Q: What are the target and the starting design?

A: The target is the ascorbate-specific PTS system EIIA component from Spiroplasma clarkii, and the binder is a 66-residue minibinder.

Target: MKYDKNLLNEYEGFTCWKEMLKTCGASLIVNNYITASYLEVIIASVIKHGPYFVVAEQVAIAHSDINLDNIKKTGVSWNILKKPCQIGDINPKAVKYLIILATTNGVEHLGFLKKFSQVFLDEAKRTEFYQIQTKEQLIIFLEKHF

Starting design: GYEEVLDFMERIKKYLPFVVFKYYEDVLKEIYEKAIKILKEKYGDELSEENKEKLKEFEKEVEKLQ

Backbone model:
């Protein structure tokens, strides 16, 4: 899955995790990947189930069920928070790297996760990932490894 | 190190059932096989007895995914 430069963002941080999701997801809405309802379903999922999509220390792959009313085309937004934000109300988890994944089918979702896992299980690439602080560093990382 | 790999295995197991798609078990198996190989080959001498037991549990889970 190739990245879209319009979906790469950096922020100072957020005090409210719901605002984090809405703000980080805005580029997906503006570029016609998703509707605002997709982000509301993600928020509802966190309220109901906790932050299950925090897949590693400070790293989240936020998503909800595939619903073609809410997902117009497959896309990935990558959001770097200079100050981590706590996601969830009960058992909150810190997030510095928020990936918002919208896919029109499960094969693409699982394909992204396989690629992410290959990168993350490699110690050198994982170390490089955690050194990302800016959008420019993120672009370099994605060009090298994604 | 090995701690990040074990942590990732625990978290990805919780994540994947929320991907509502019937082939996620093949992906979990693939991720786990690669992670187990890394843990044994690169970090085998560093694993505590507790972590070796976790590794055995993961190996049993991979067998169930077949």
């Amino acid at each position: 899955m190739k990245y879209d430069k319009n979906l790469l963002n950096e922020y100072e941080g957020f005090t409210c995790w719901k605002e984090m999701l809405k703000t980080c997801g805005a580029s997906l809405i503006v570029n016609n990947y998703i509707t605002a309802s997709y982000l509301e379903v993600i928020i509802a999922s966190v309220i109901k189930h906790g932050p299950y999509f925090v897949v590693a220390e400070q790293v989240a792959i936020a998503h909800s069920d595939i619903n073609l009313d809410n997902i117009k085309k497959t896309g990935v937004s990558w959001n770097i928070l200079k100050k981590p934000c706590q996601i969830g109300d009960i058992n909150p988890k810190a997030v510095k790297y928020l990936i918002i994944l919208a896919t029109t089918n499960g094969v693409e979702h699982l394909g992204f996760l396989k690629k992410f896992s290959q990168v993350f299980l490699d110690e050198a690439k994982r170390t490089e990932f955690y050194q990302i602080q800016t959008k420019e560093q993120l672009i370099i990382f994605l060009e090298k490894h994604f | 190190g090995y701690e990040e790999v074990l942590d990732f295995m625990e978290r990805i197991k919780k994540y994947l059932p929320f991907v509502v798609f019937k082939y996620y078990e093949d992906v979990l198996k693939e991720i786990y096989e690669k992670a187990i190989k890394i843990l044994k080959e690169k970090y085998g001498d560093e694993l505590s007895e507790e972590n070796k037991e976790k590794l055995k549990e993961f190996e049993k889970e991979v067998e169930k995914l077949q």

All structures and binding changes here are computed, not observed.

Q: How does the binder sit?

A: Two helices and their connecting loop meet the target. On the first helix, F8 lies against target V55, F116, S117, F120 and L121, Y15 sits among target residues including F53, I61 and H63, and R11 pairs with target E57. The loop's F21 touches target G106, V107 and L110. The second helix runs along target L110, K114, S117 and L121.

Q: In round one, do the binder swaps E4D, Y15W and E30K give a better predicted binder than the start, our first incumbent?

A: No, it is predicted worse. D4 gains a salt bridge to target R126. W15 reaches target L101 and trades tyrosine's hydrogen bond to target H109 for bonds to H63 and the I61 backbone. K30 turns a salt bridge with target K114 into a meeting of positive charges, a plausible cost, though no swap is isolated.

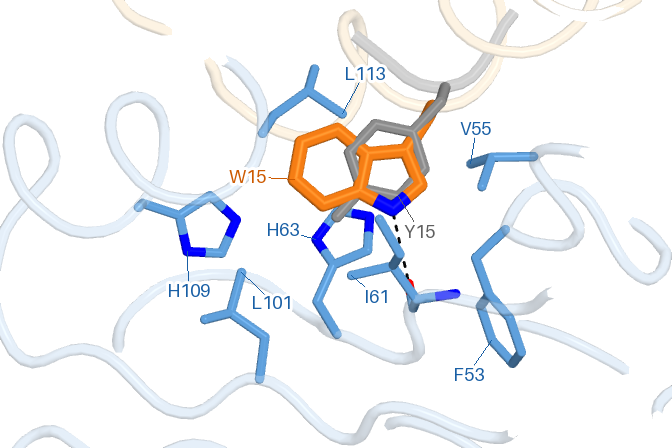
Y15W near target F53, I61, H63 and H109, with the old side chain gray, the new one orange and target residues blue. These views use one predicted model apiece and draw its polar contacts as dashes; the discussion ignores those that don't recur across predictions.

Q: True or false: F18N with V20R changes predicted binding very little.

A: False; it improves greatly, and this becomes the incumbent. At the first helix's end, N18 keeps phenylalanine's contact with target Y52 but loses H49. In the loop, V20 only grazes target D65, whereas the long, positive R20 forms a salt bridge with it. That pairing may drive the gain, but the swaps come together.

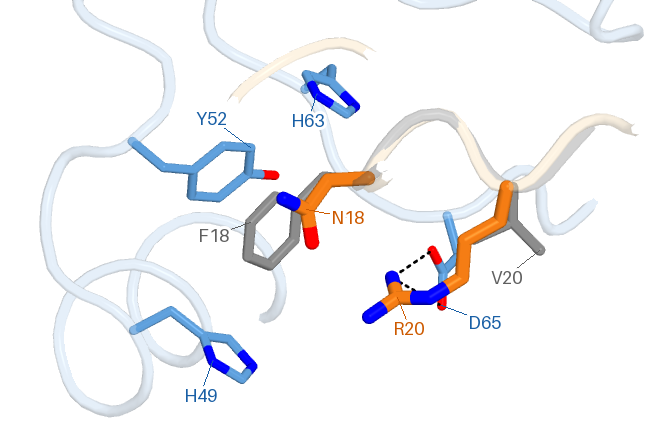
F18N and V20R with target H49, Y52, H63 and D65.

Q: Are R11W, Y15K and E30D bad news for binding?

A: Yes, predicted binding suffers badly, and the variant has no reliable placement. Tryptophan cannot replace R11's charge pairing with target E57, lysine lacks Y15's ring for a largely hydrophobic pocket, and aspartate has less reach than E30 toward target K114. Any of these could contribute.

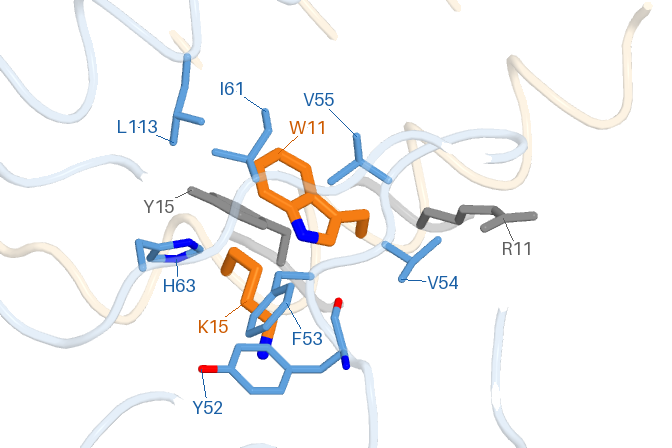
Y15K and R11W with target Y52, F53, V55, I61 and H63.

Q: Does E4D with V5E outperform the incumbent?

A: No, it is predicted to underperform by a wide margin, with an uncertain pose. Early in the incumbent's first helix, E4 rests on target R126 and V5 on target L121. D4 appears in round one without unsettling the pose, so suspicion leans toward E5, a charge placed against leucine.

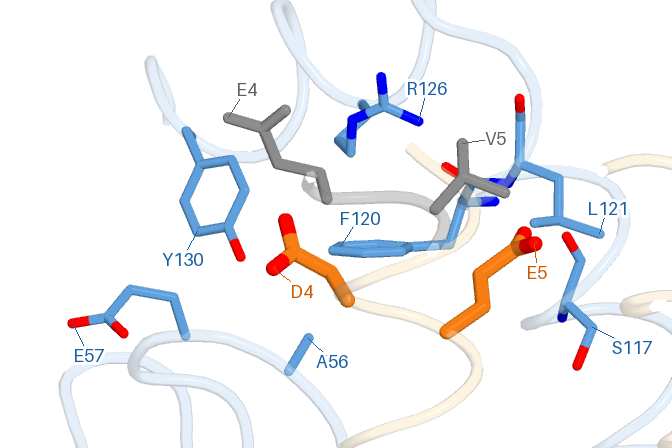
V5E and E4D, overlaid on the earlier pose, near target F120, L121 and R126.

Q: Is I38P worth pursuing?

A: No, it is expected to bind far worse and has no dependable pose. I38 sits in the second helix against target L121. Proline offers less hydrophobic reach and lacks the backbone hydrogen a helix needs, so it probably harms both contact and fold.

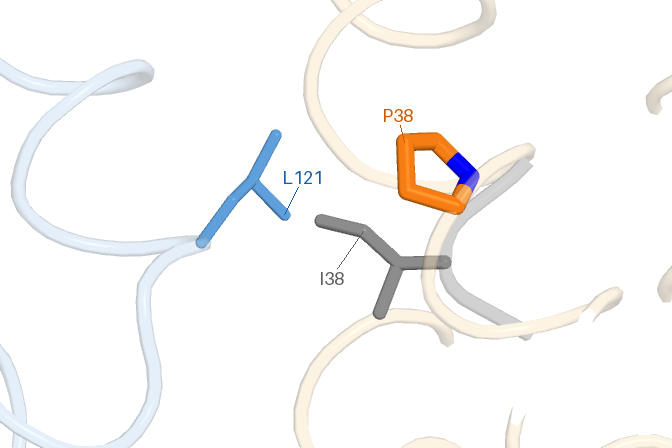
I38P, overlaid on the earlier pose, beside target L121.

Q: Do Y23H, I31Y and A35G make a better predicted binder?

A: No, a far worse one, whose position is unresolved. In the incumbent, the loop's Y23 just brushes target L110, while the second helix's I31 and A35 meet target S117 and L121. Tyrosine may crowd position 31 and glycine may loosen the helix, but their effects cannot be separated.

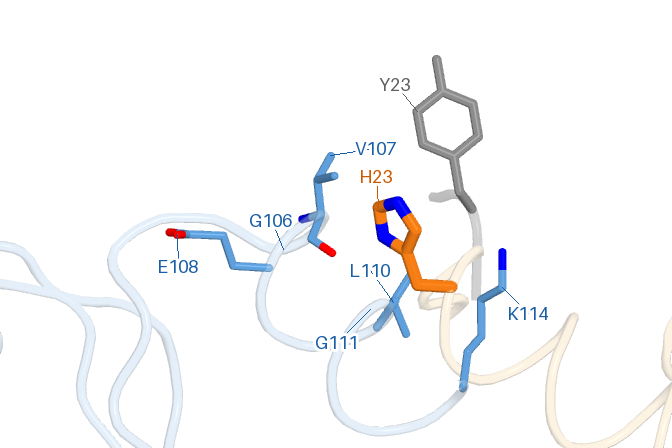
Y23H, overlaid on the earlier pose, near target V107, L110 and K114.

Q: True or false: R20W leaves predicted binding about where it is.

A: False; it deteriorates. The loop loses its salt bridge to target D65, and tryptophan finds no lasting contact in return. This lone swap shows that arginine contributes, presumably through charge and reach rather than bulk.

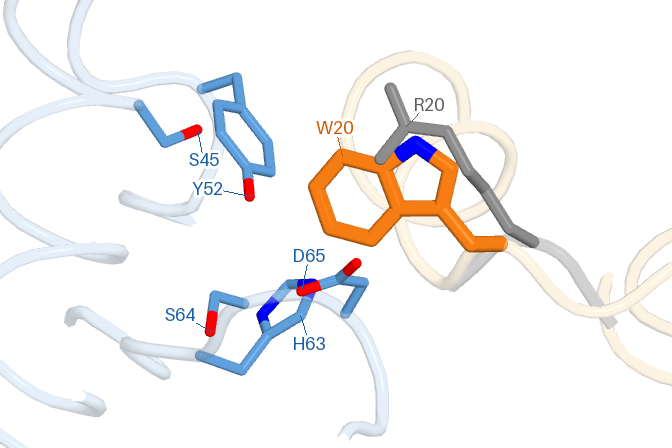
R20W with target Y52, H63, S64 and D65.

Q: Do V5D and K34W spell trouble for binding?

A: Yes, predicted binding falls sharply, with no trustworthy pose. V5 and K34 touch target L121 from different helices. Aspartate again puts an acid against that leucine, and tryptophan may be too bulky beside it. Either could be responsible.

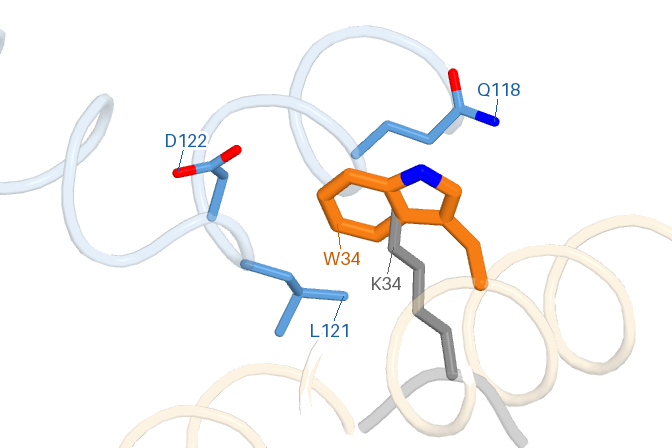
K34W with target Q118, L121 and D122.

Q: Does Y15L with V19Q beat the incumbent?

A: No, it is predicted to fall far behind. L15 keeps most of tyrosine's neighbours but loses target H109, hydrogen bond included. V19 lightly touches target H63 and H109, while Q19 holds no stable contact. Binder R11 also loses its bridge to target E57. Hydrophobicity alone may be insufficient at 15, though Q19 could share the blame.

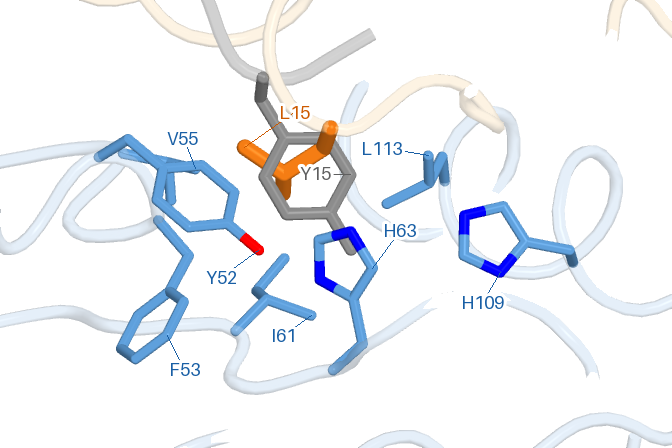
Y15L with target F53, V55, I61, H63 and H109.

Q: Is N18E worth taking further?

A: Yes, it is predicted to bind better and becomes the incumbent. Glutamate rests on target Y52 just as asparagine does. Elsewhere, binder Y15 gains a hydrogen bond to the target's I61 backbone, and binder I12 loses target L113. A small repositioning may help, but the contacts at 18 do not explain the gain.

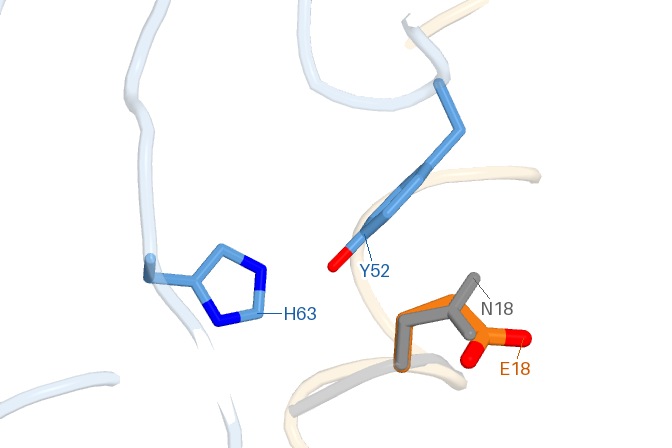
N18E with target Y52 and H63.

Q: Is the E4L, R20H and Y23L variant predicted to be the better binder?

A: No, it is predicted worse. L4 still lies against target R126, and L23 makes fuller contact than tyrosine, meeting target V107 and L110. But the shorter, mostly neutral H20 drops the bridge to target D65, and binder R11 loses its bridge to target E57. Those losses plausibly outweigh the added packing.

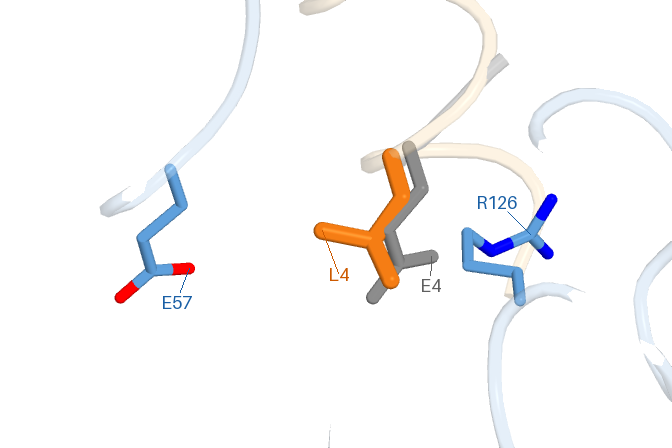
E4L with target E57 and R126.

Q: True or false: L16W, R20Y and K34L hardly change predicted binding.

A: False; it declines. On the first helix, W16 extends leucine's contact with target L113 to H109 and L110. On the second, L34 keeps target L121 and adds Q118. Yet Y20 gives up target D65, and binder Y15 loses target F53 and its bond to the I61 backbone. The decline fits the other arginine replacements at 20, without proving the cause.

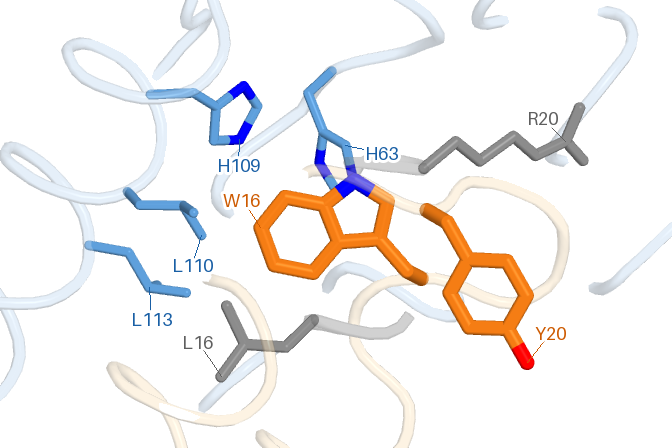
L16W and R20Y, with the old binder overlaid on the new pose, near target H63, H109, L110 and L113.

Q: Are E18H, F21Y and E30W bad news for binding?

A: No, good news: predicted binding rises, giving a new incumbent. H18 keeps target Y52 and regains H49. Y21 keeps phenylalanine's contacts with target G106, V107 and L110. W30 exchanges the salt bridge to target K114 for packing on K114 and Q118, whose long side chains can lie along a ring. Broader packing may explain the gain, but no single swap earns the credit.

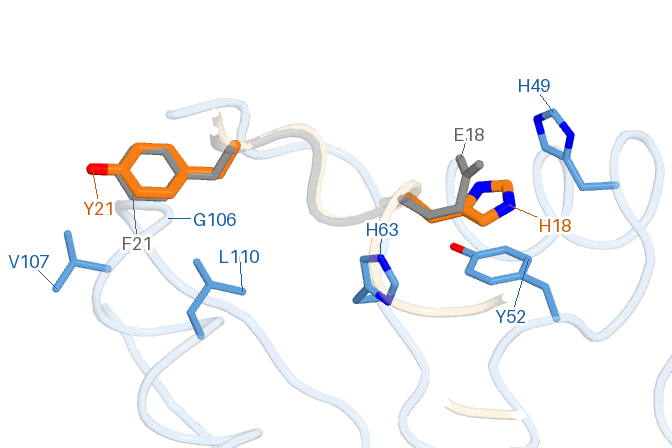
F21Y and E18H with target H49, Y52, G106, V107 and L110.

Q: Does L16I outperform the incumbent?

A: No, they are predicted to perform alike, so L16 stays. Isoleucine sits more firmly on target L110 and L113, which leucine now only skims, while binder Y15 loses its bond to the target's I61 backbone. The changes may cancel, and either similar-sized hydrophobic residue seems acceptable.

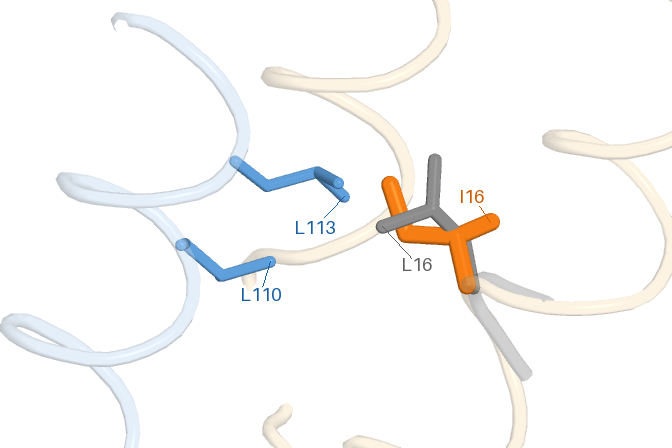
L16I with target L110 and L113.

Q: Is Y15P with H18N worth pursuing?

A: No, it is expected to bind far worse. Proline gives up Y15's pocket and hydrogen bonds, and may distort the first helix. N18 moves from target H49 and Y52 to S64 and D65, and binder V19 loses target H109 and L110. Since an earlier incumbent carries N18, proline is the likelier cause.

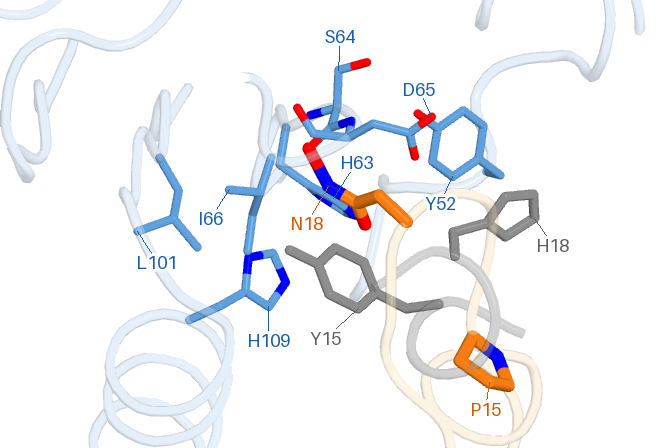
Y15P and H18N with target Y52, H63, S64, D65 and H109.

Q: Does R11I make a better predicted binder?

A: No, a far worse one. Arginine reaches from the first helix across target V55 and A56 to pair with E57, while isoleucine touches only V55. Binder F8 also loses target V55, and the G1 backbone loses its bond to target R126. This edge of the site appears to need a long, positive side chain.

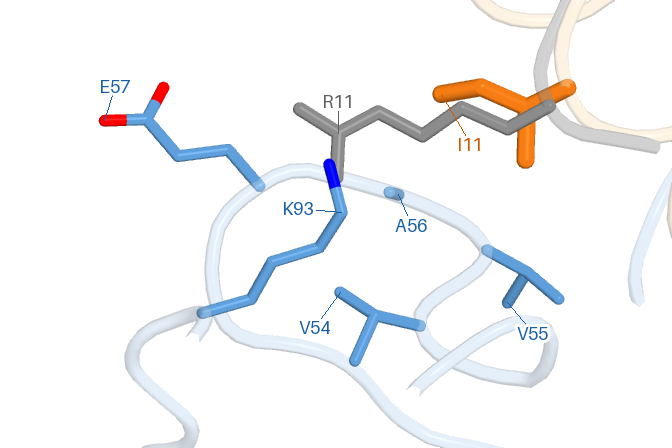
R11I with target V54, V55, A56 and E57.

Q: Which design comes out best overall?

A: The round thirteen incumbent, which differs from the start by F18H, V20R, F21Y and E30W. It is predicted to bind far better than the start, with a confidently modelled interface.

Final design: GYEEVLDFMERIKKYLPHVRYKYYEDVLKWIYEKAIKILKEKYGDELSEENKEKLKEFEKEVEKLQ

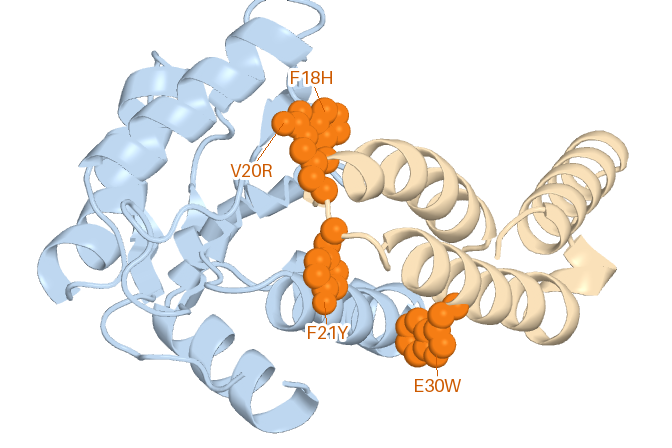
The whole final complex, with the target pale blue, the binder pale orange and side chains that differ from the start as orange spheres.

Q: What does this target want from a binder?

A: The predictions favor a hydrophobic centre with matched charges at its edges. The clearest support is for arginines at binder positions 11 and 20, facing target E57 and D65. Tyrosine at 15 supplies both a ring and hydrogen bonds, and every variant replacing it fares worse, though always alongside other swaps. F8 fills the patch around target F116 and F120, but is never varied.

Around target L121, the predictions favor keeping binder V5, A35 and I38 nonpolar. Position 16 accepts leucine or isoleucine. H18, Y21 and W30 are favored as a set, laying rings against target Y52, L110 and K114 respectively.

They argue against proline in the contacting helices and against losing either arginine. Less certainly, they discourage acids at binder position 5 and a positive charge facing target K114. Extra packing is not expected to help much when it comes with the loss of a salt bridge at 11 or 20.